Changing a nanobody against TsaE, round by round

The target was the tRNA threonylcarbamoyladenosine biosynthesis protein TsaE from unclassified Deltaproteobacteria.

Target sequence: MQITTKSVAETQKFAAALAKKLKRGDIIALTGELGAGKTCLVQGLANGLHIKKKYYVNSPTFTILNIYEGGRYSVYHFDWYRLTSSGAAIDVGLEEYFDGDGISVIEWAEKFPDLLPKRTIWIKMEAVTKTKRKITYAI

Starting nanobody, numbered sequentially along the chain: DVQLVESGGGVVQPGGSLRLSCVASGYPVRLLLMGWYRQAPGKEREKVAHIVTASVTFYADSAKGRFTISRDESKNTVYLQMNSLRPEDTAAYYCRAFRQDTIETYWGQGTLVTVSS

Backbone model:
């Protein structure tokens, strides 16, 4: 499946609609270049899951993992950008989140694809113009 | 520099209870990924439980329903309440902290738990 969005608001609206299809334990792997809108998509997912407004959803590049609560599911938001080995990703934790009661969302997931189970939902984001994004997904 | 000190281990009969404590210093426990591991003689260290927030906790299958991990931020301490202890729970128990901003792991010295009659 592929769509093009024309703004941040359209990307977040798409992500909120996608969130309605998610089930406990779903894993979303985000790929795309820096600035392609991955974190914007996560903000939309969090909105669609009704995460508490006190959470500021941003990329956890320096914290590696942020957890957002209070919605239909908890969101386990990973960013693998700073990790230099698959061993480091395992040290943060994988199976306990993947097999848990929440939704896992992994930015830069293409760095360690072998760590992800086959059920993983891959979403690719590409900047087409300053405001347009092409979103490729299989859900 | 994060330091972890475990306490609360000892000898207990089967069916008994123990509460382990891990006092963290040098960094706030609310900003660490905190957990308990154990290592029985001749075996590899295995995860028992970890806590991310008061409501986000994870347990190994061997611990579910018997062990409870909790956190007291005012004392900078993480606990493991162990109930219905069995001989196979005999191990050295270690507190682990992971500091995400530096990608560093810290271990305590361990506290010994022996379950025997």
């Amino acid at each position: 499946m592929q769509i093009t969005t024309k703004s941040v608001a359209e990307t977040q609206k798409f992500a909120a609609a996608l969130a309605k299809k998610l089930k406990r334990g779903d894993i979303i792997a985000l790929t795309g270049e820096l600035g392609a809108g991955k974190t914007c998509l996560v903000q939309g997912l969090a909105n669609g899951l009704h995460i508490k407004k006190k959470y500021y959803v941003n990329s956890p590049t320096f914290t590696i993992l942020n957890i957002y609560e209070g919605g239909r599911y908890s969101v386990y938001h990973f960013d693998w950008y700073r990790l230099t080995s698959s061993g480091a990703a395992i040290d943060v934790g994988l199976e306990e989140y993947f097999d848990g009661d929440g939704i896992s969302v992994i930015e830069w997931a293409e760095k360690f694809p072998d760590l992800l189970p086959k059920r993983t939902i891959w979403i690719k984001m590409e900047a087409v113009t300053k405001t347009k994004r092409k979103i490729t997904y299989a859900i | 520099d994060v330091q972890l000190v475990e306490s609360g281990g000892g000898v207990v009969q089967p069916g008994g209870s123990l509460r382990l404590s891990c006092v963290a210093s040098g960094y706030p426990v609310r900003l660490l990924l905190m957990g308990w591991y154990r290592q029985a003689p001749g075996k590899e260290r295995e995860k028992v439980a970890h806590i991310v927030t008061a409501s986000v906790t994870f347990y190994a299958d061997s611990a579910k329903g018997r062990f409870t991990i909790s956190r007291d931020e005012s004392k900078n301490t993480v606990y493991l309440q162990m109930n219905s202890l069995r001989p196979e729970d005999t191990a050295a128990y270690y507190c682990r902290a992971f500091r995400q901003d530096t990608i560093e792991t810290y271990w305590g010295q361990g506290t010994l738990v022996t379950v025997s009659s």

All structures and binding effects described here were computed, not measured.

Round 1 changed V to A at position 52 and T to V at position 53, in the binder's CDR2 loop. Predicted binding trailed that of the starting design, which remained the parent sequence. Neither version could be placed reliably on the target, so contacts offered no explanation.

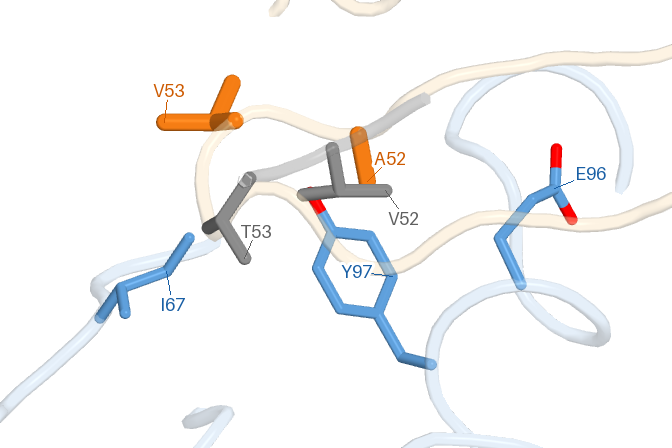
Changes at 52 and 53 near target I67, E96 and Y97, with the old binder laid onto the new pose (old side chains gray, new orange, target blue). The close-ups each come from a single predicted structure, whose polar contacts are dashed; the text follows the consensus of the predictions, so the two can differ.

Round 2 changed R to N at position 96 and F to Y at position 98, in CDR3. Modelled binding deteriorated, and both changes were dropped. The binder's placement was still uncertain.

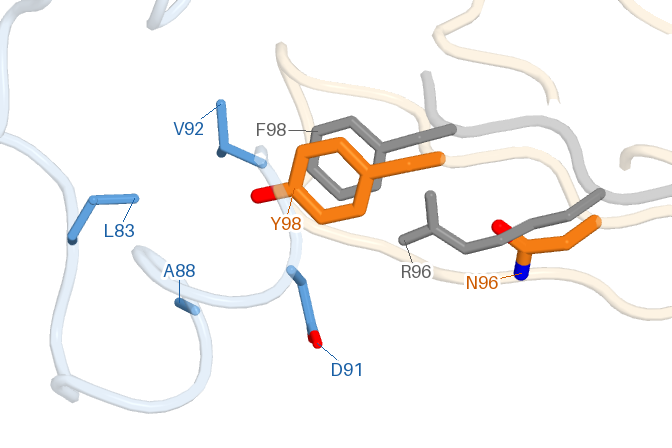
Changes at 96 and 98 near target L83, A88, D91 and V92.

Round 3 combined T to K at position 53 with R to G at position 96. The predicted complex weakened, again without a trustworthy structure to interpret, and the parent sequence stood.

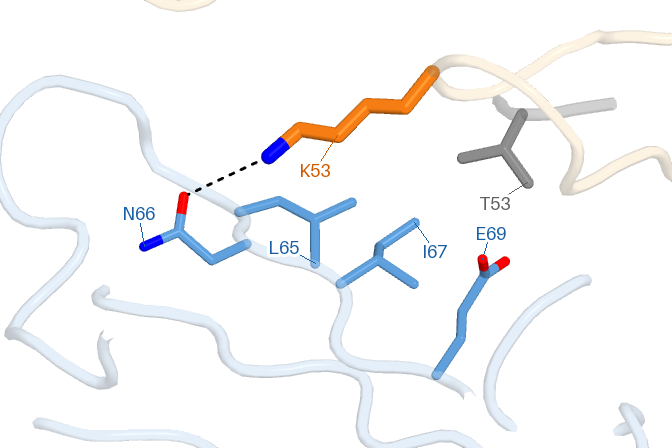
T to K at 53, with target L65, N66, I67 and E69.

Round 4 changed R to K at position 96. Computed binding surpassed that of the parent sequence, and the change was kept. The binder now took a credible position, with its K96 forming a salt bridge to target D91. A positive side chain suits that acidic partner, but arginine is positive too, so charge alone did not explain the gain.

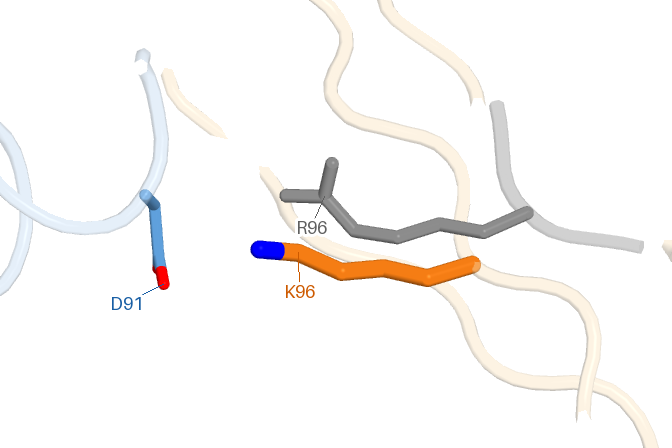
R to K at 96, with target D91.

Round 5 changed V to P at position 52 and V to I at position 56, in CDR2. Predicted binding improved, and both were carried forward. Proline lay against target I67 and Y97, as valine had, while residue 56 shifted from target I67 to E69. Binder T53 gained packing against target I67, and binder Q100 against target L65. Proline may have steadied the loop, though neither change was tested alone.

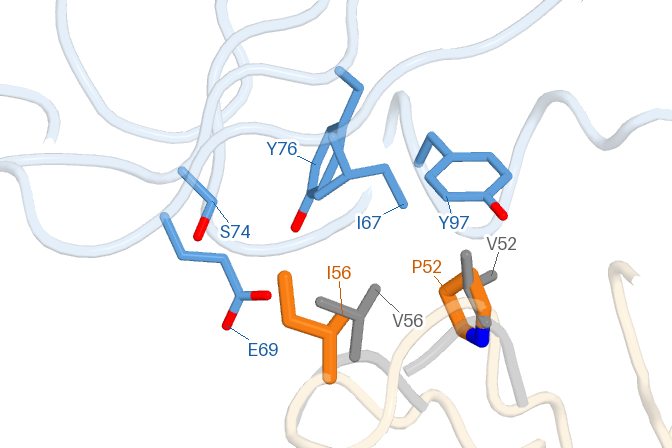
Changes at 52 and 56 near target I67, E69, S74, Y76 and Y97.

Round 6 changed F to V at position 98. The modelled complex weakened, so phenylalanine stayed. Its ring had rested on target D91 and V92, whereas valine only grazed D91, probably being too short to fill the space. Binder H50 also lost its hydrogen bond to target E96, and binder Q100 its packing against target L65.

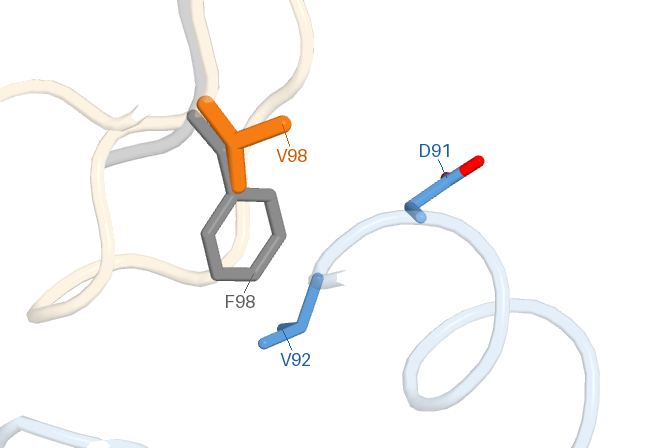
F to V at 98, with target D91 and V92.

Round 7 changed F to M at position 58, in CDR2. Predicted binding resembled that of the parent sequence, which was retained. Methionine covered the same target residues, Y76, E96 and Y97, although the hydrogen bond from binder H50 to target E96 disappeared. A large, flexible hydrophobic side chain could apparently stand in for the ring.

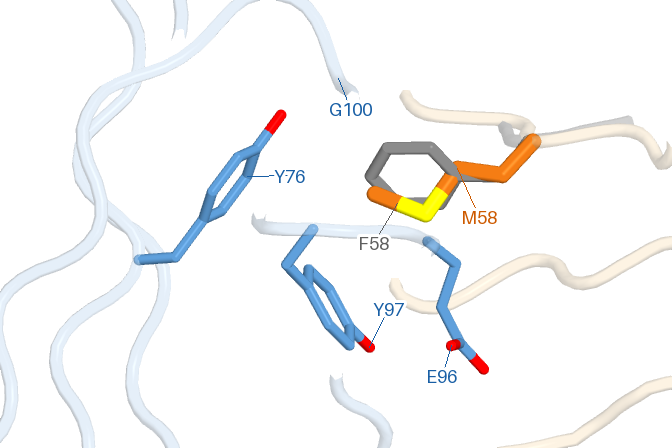
F to M at 58, with target Y76, E96, Y97 and G100.

Round 8 changed D to S at position 101 and T to H at position 105, in CDR3. Computed binding deteriorated, and neither was kept. Residue 101 preserved its backbone hydrogen bond to target R82, and residue 105 still hydrogen-bonded to target D91, now packing there too. However, binder K96 lost its hydrogen bond to that aspartate's backbone, binder F98 lost its packing there, and binder L33 left target V92. The larger histidine may have crowded its neighbours.

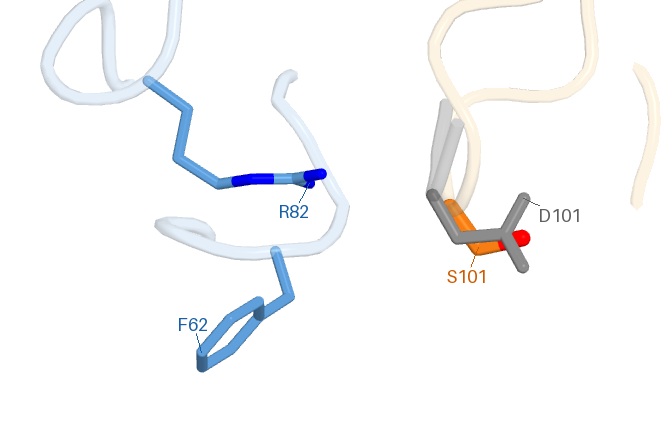
D to S at 101, with target F62 and R82.

Round 9 changed P to V at position 52 and F to G at position 58. The predicted complex weakened greatly, and the variant was discarded. The old residues had together covered target I67, Y76, E96 and Y97; the variant had no dependable placement. Removing a ring while loosening the backbone at two sites plausibly undid this patch.

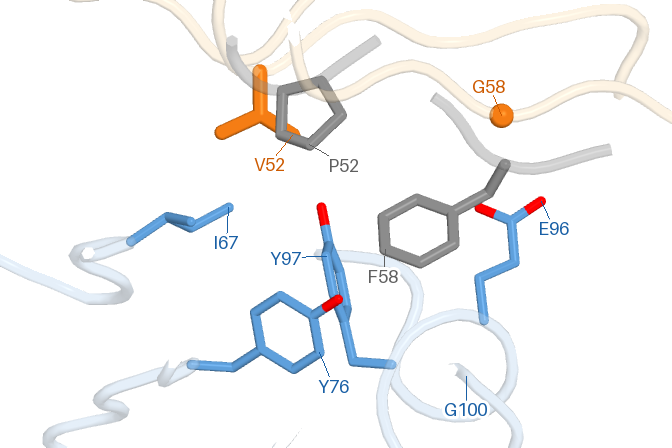
Changes at 52 and 58 near target I67, Y76, E96, Y97 and G100.

Round 10 changed F to Q at position 98 and I to V at position 103, in CDR3. Modelled binding fell far behind that of the parent sequence, which stood. Glutamine only brushed target D91 and V92, where the ring had packed, and valine kept target I64 but lost R82 and L83. Binder Q100, D101 and T105 also lost contacts. Reduced hydrophobic bulk may have unseated the loop.

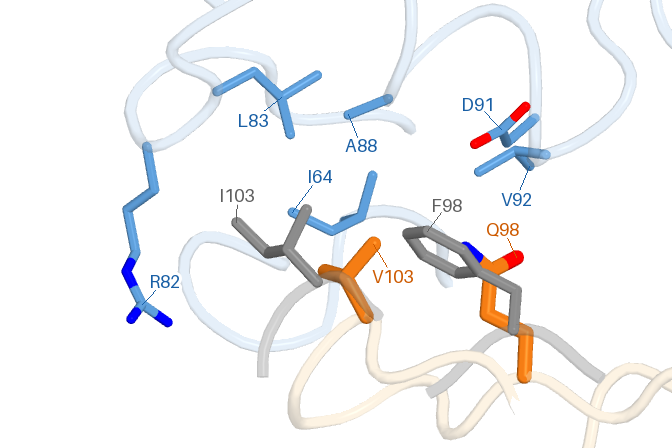
Changes at 98 and 103 near target I64, R82, L83, A88, D91 and V92.

Round 11 changed H to V at position 50, in CDR2, and K to R at position 96. Predicted binding improved, making this the parent sequence. Histidine had hydrogen-bonded to target E96 and leaned on Y97; valine scarcely reached E96. Arginine kept the hydrogen bond that lysine by then made to the backbone of target D91 and added a salt bridge, while binder T105 lost its bond to that residue. The bridge may have outweighed the losses, but lysine had won in round 4, so any advantage of arginine seemed to depend on its surroundings.

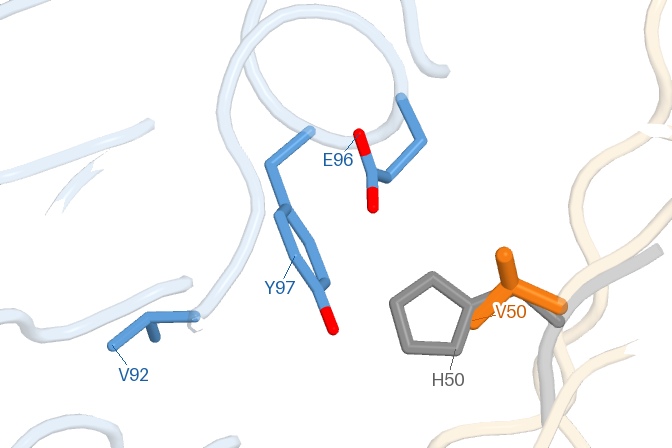
H to V at 50, with target V92, E96 and Y97.

Round 12 changed F to Y at position 58 and R to H at position 96. The computed complex weakened, and both were dropped. Tyrosine kept target E96 but traded Y97 for E95. Histidine, shorter and mostly neutral, lost arginine's hydrogen bond and salt bridge to target D91. That probably contributed, even though binder T105 regained its bond there.

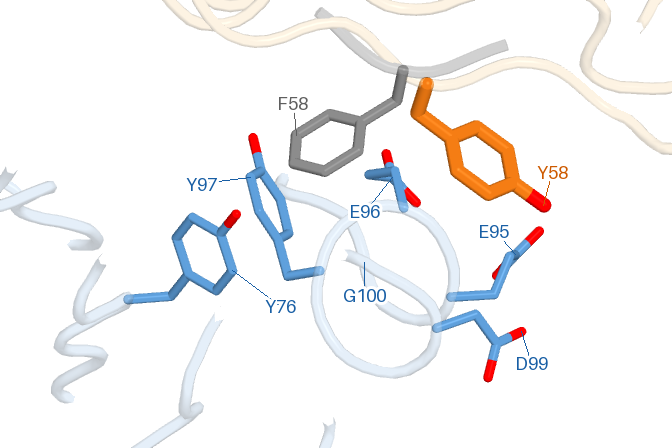
F to Y at 58, with target Y76, E95, E96, Y97, D99 and G100.

Round 13 changed T to D at position 53. Predicted binding trailed that of the parent sequence by a wide margin, so threonine stayed. It had packed against target I67 and hydrogen-bonded to target E69. Aspartate instead put a negative charge beside that glutamate, likely replacing attraction with repulsion.

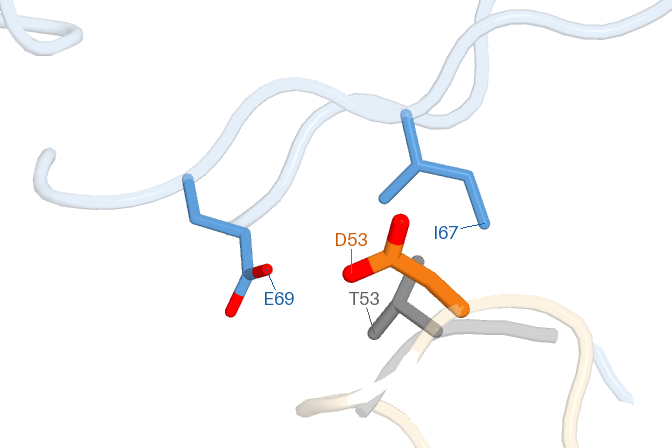
T to D at 53, with target I67 and E69.

Round 14 changed V to F at position 50 and I to E at position 103. Modelled binding deteriorated, and neither was kept. Phenylalanine reached target Y97, but residue 103 left target R82 and L83 for A88, and binder D101 lost its backbone bond to target R82. Binder F98 gained packing against target I64, while a hydrogen bond from binder Q100 moved from the backbone of target T63 to I64. Glutamate may have been a poor substitute for hydrophobic packing.

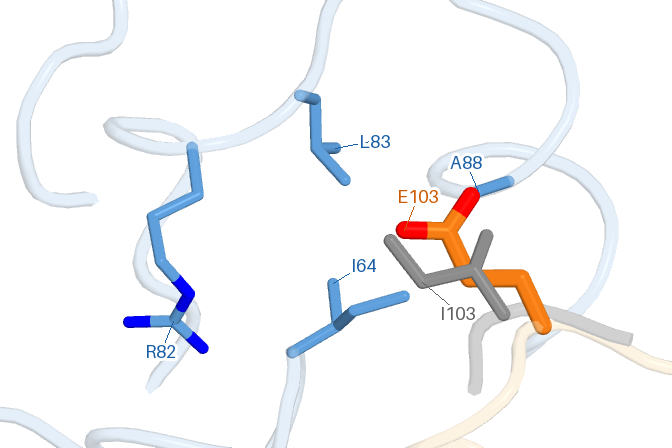
I to E at 103, with target I64, R82, L83 and A88.

Round 15 changed P to I at position 52 and I to V at position 56. The predicted complex weakened sharply, and the parent sequence stood. Local contacts did not explain this: residue 52 still met target I67 and Y97, and residue 56 kept target E69 and added Y76. Farther away, binder F58 slid from target Y97 to E95, binder L33 left target V92, and binder R96 lost its salt bridge, suggesting that the whole binder had shifted.

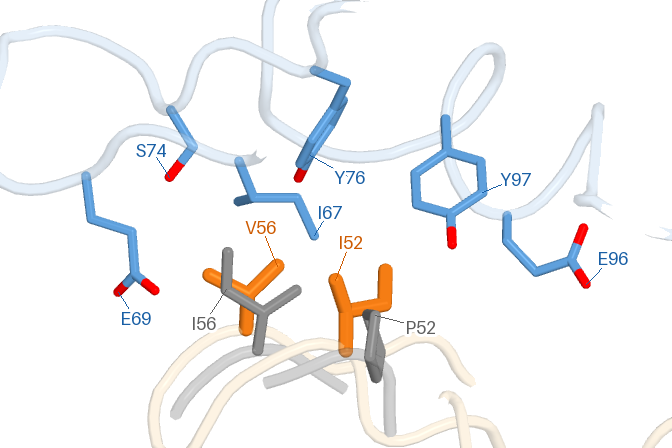
Changes at 52 and 56 near target I67, E69, S74, Y76, E96 and Y97.

Round 16 changed F to L at position 58 and Q to R at position 100, the latter in CDR3. Computed binding lagged far behind that of the parent sequence, and both were dropped. Phenylalanine had covered target E96 and Y97, and glutamine had hydrogen-bonded to the backbone of target T63 and L65. The variant could not be positioned with confidence, leaving each change's share unknown.

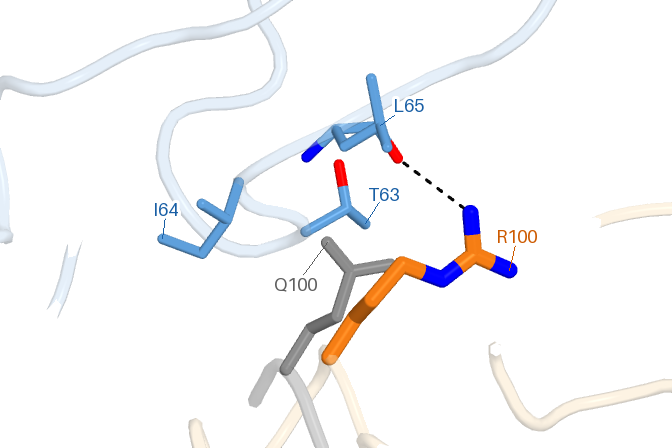
Q to R at 100, with target T63, I64 and L65.

The best design came from round 11 and differed from the start by carrying V50, P52 and I56. Its predicted binding was far better, and its interface was modelled with moderate confidence.

Final sequence: DVQLVESGGGVVQPGGSLRLSCVASGYPVRLLLMGWYRQAPGKEREKVAVIPTASITFYADSAKGRFTISRDESKNTVYLQMNSLRPEDTAAYYCRAFRQDTIETYWGQGTLVTVSS

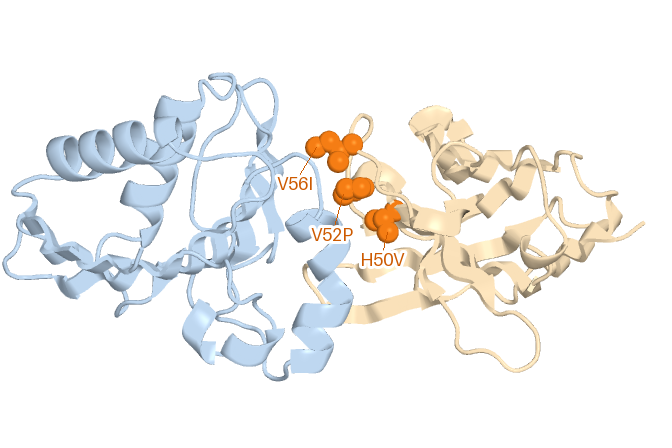
The final complex, target pale blue and binder pale orange, with side chains that differ from the start as orange spheres.

The predictions favored a binder that engaged this target through both CDR2 and CDR3. In CDR2, that meant proline at 52 against target I67 and Y97, paired with isoleucine at 56; neutral hydrogen-bonding groups at 53 and 55 facing target E69; and phenylalanine or methionine at 58 over target E96 and Y97. In CDR3, it meant a long positive side chain at 96 for target D91, phenylalanine at 98 over target D91 and V92, glutamine at 100 along the target backbone, and isoleucine at 103 against target R82 and L83. Binder L33 on target V92 and the salt bridge from binder K47 to target E96 also featured, though, like binder S55, these residues were never varied.

The predictions most clearly disfavored a negative charge at 53 and a small side chain at 98. Less directly, through paired changes, they also argued against giving up proline at 52, bulk at 58, positive charge at 96 or hydrophobic reach at 103.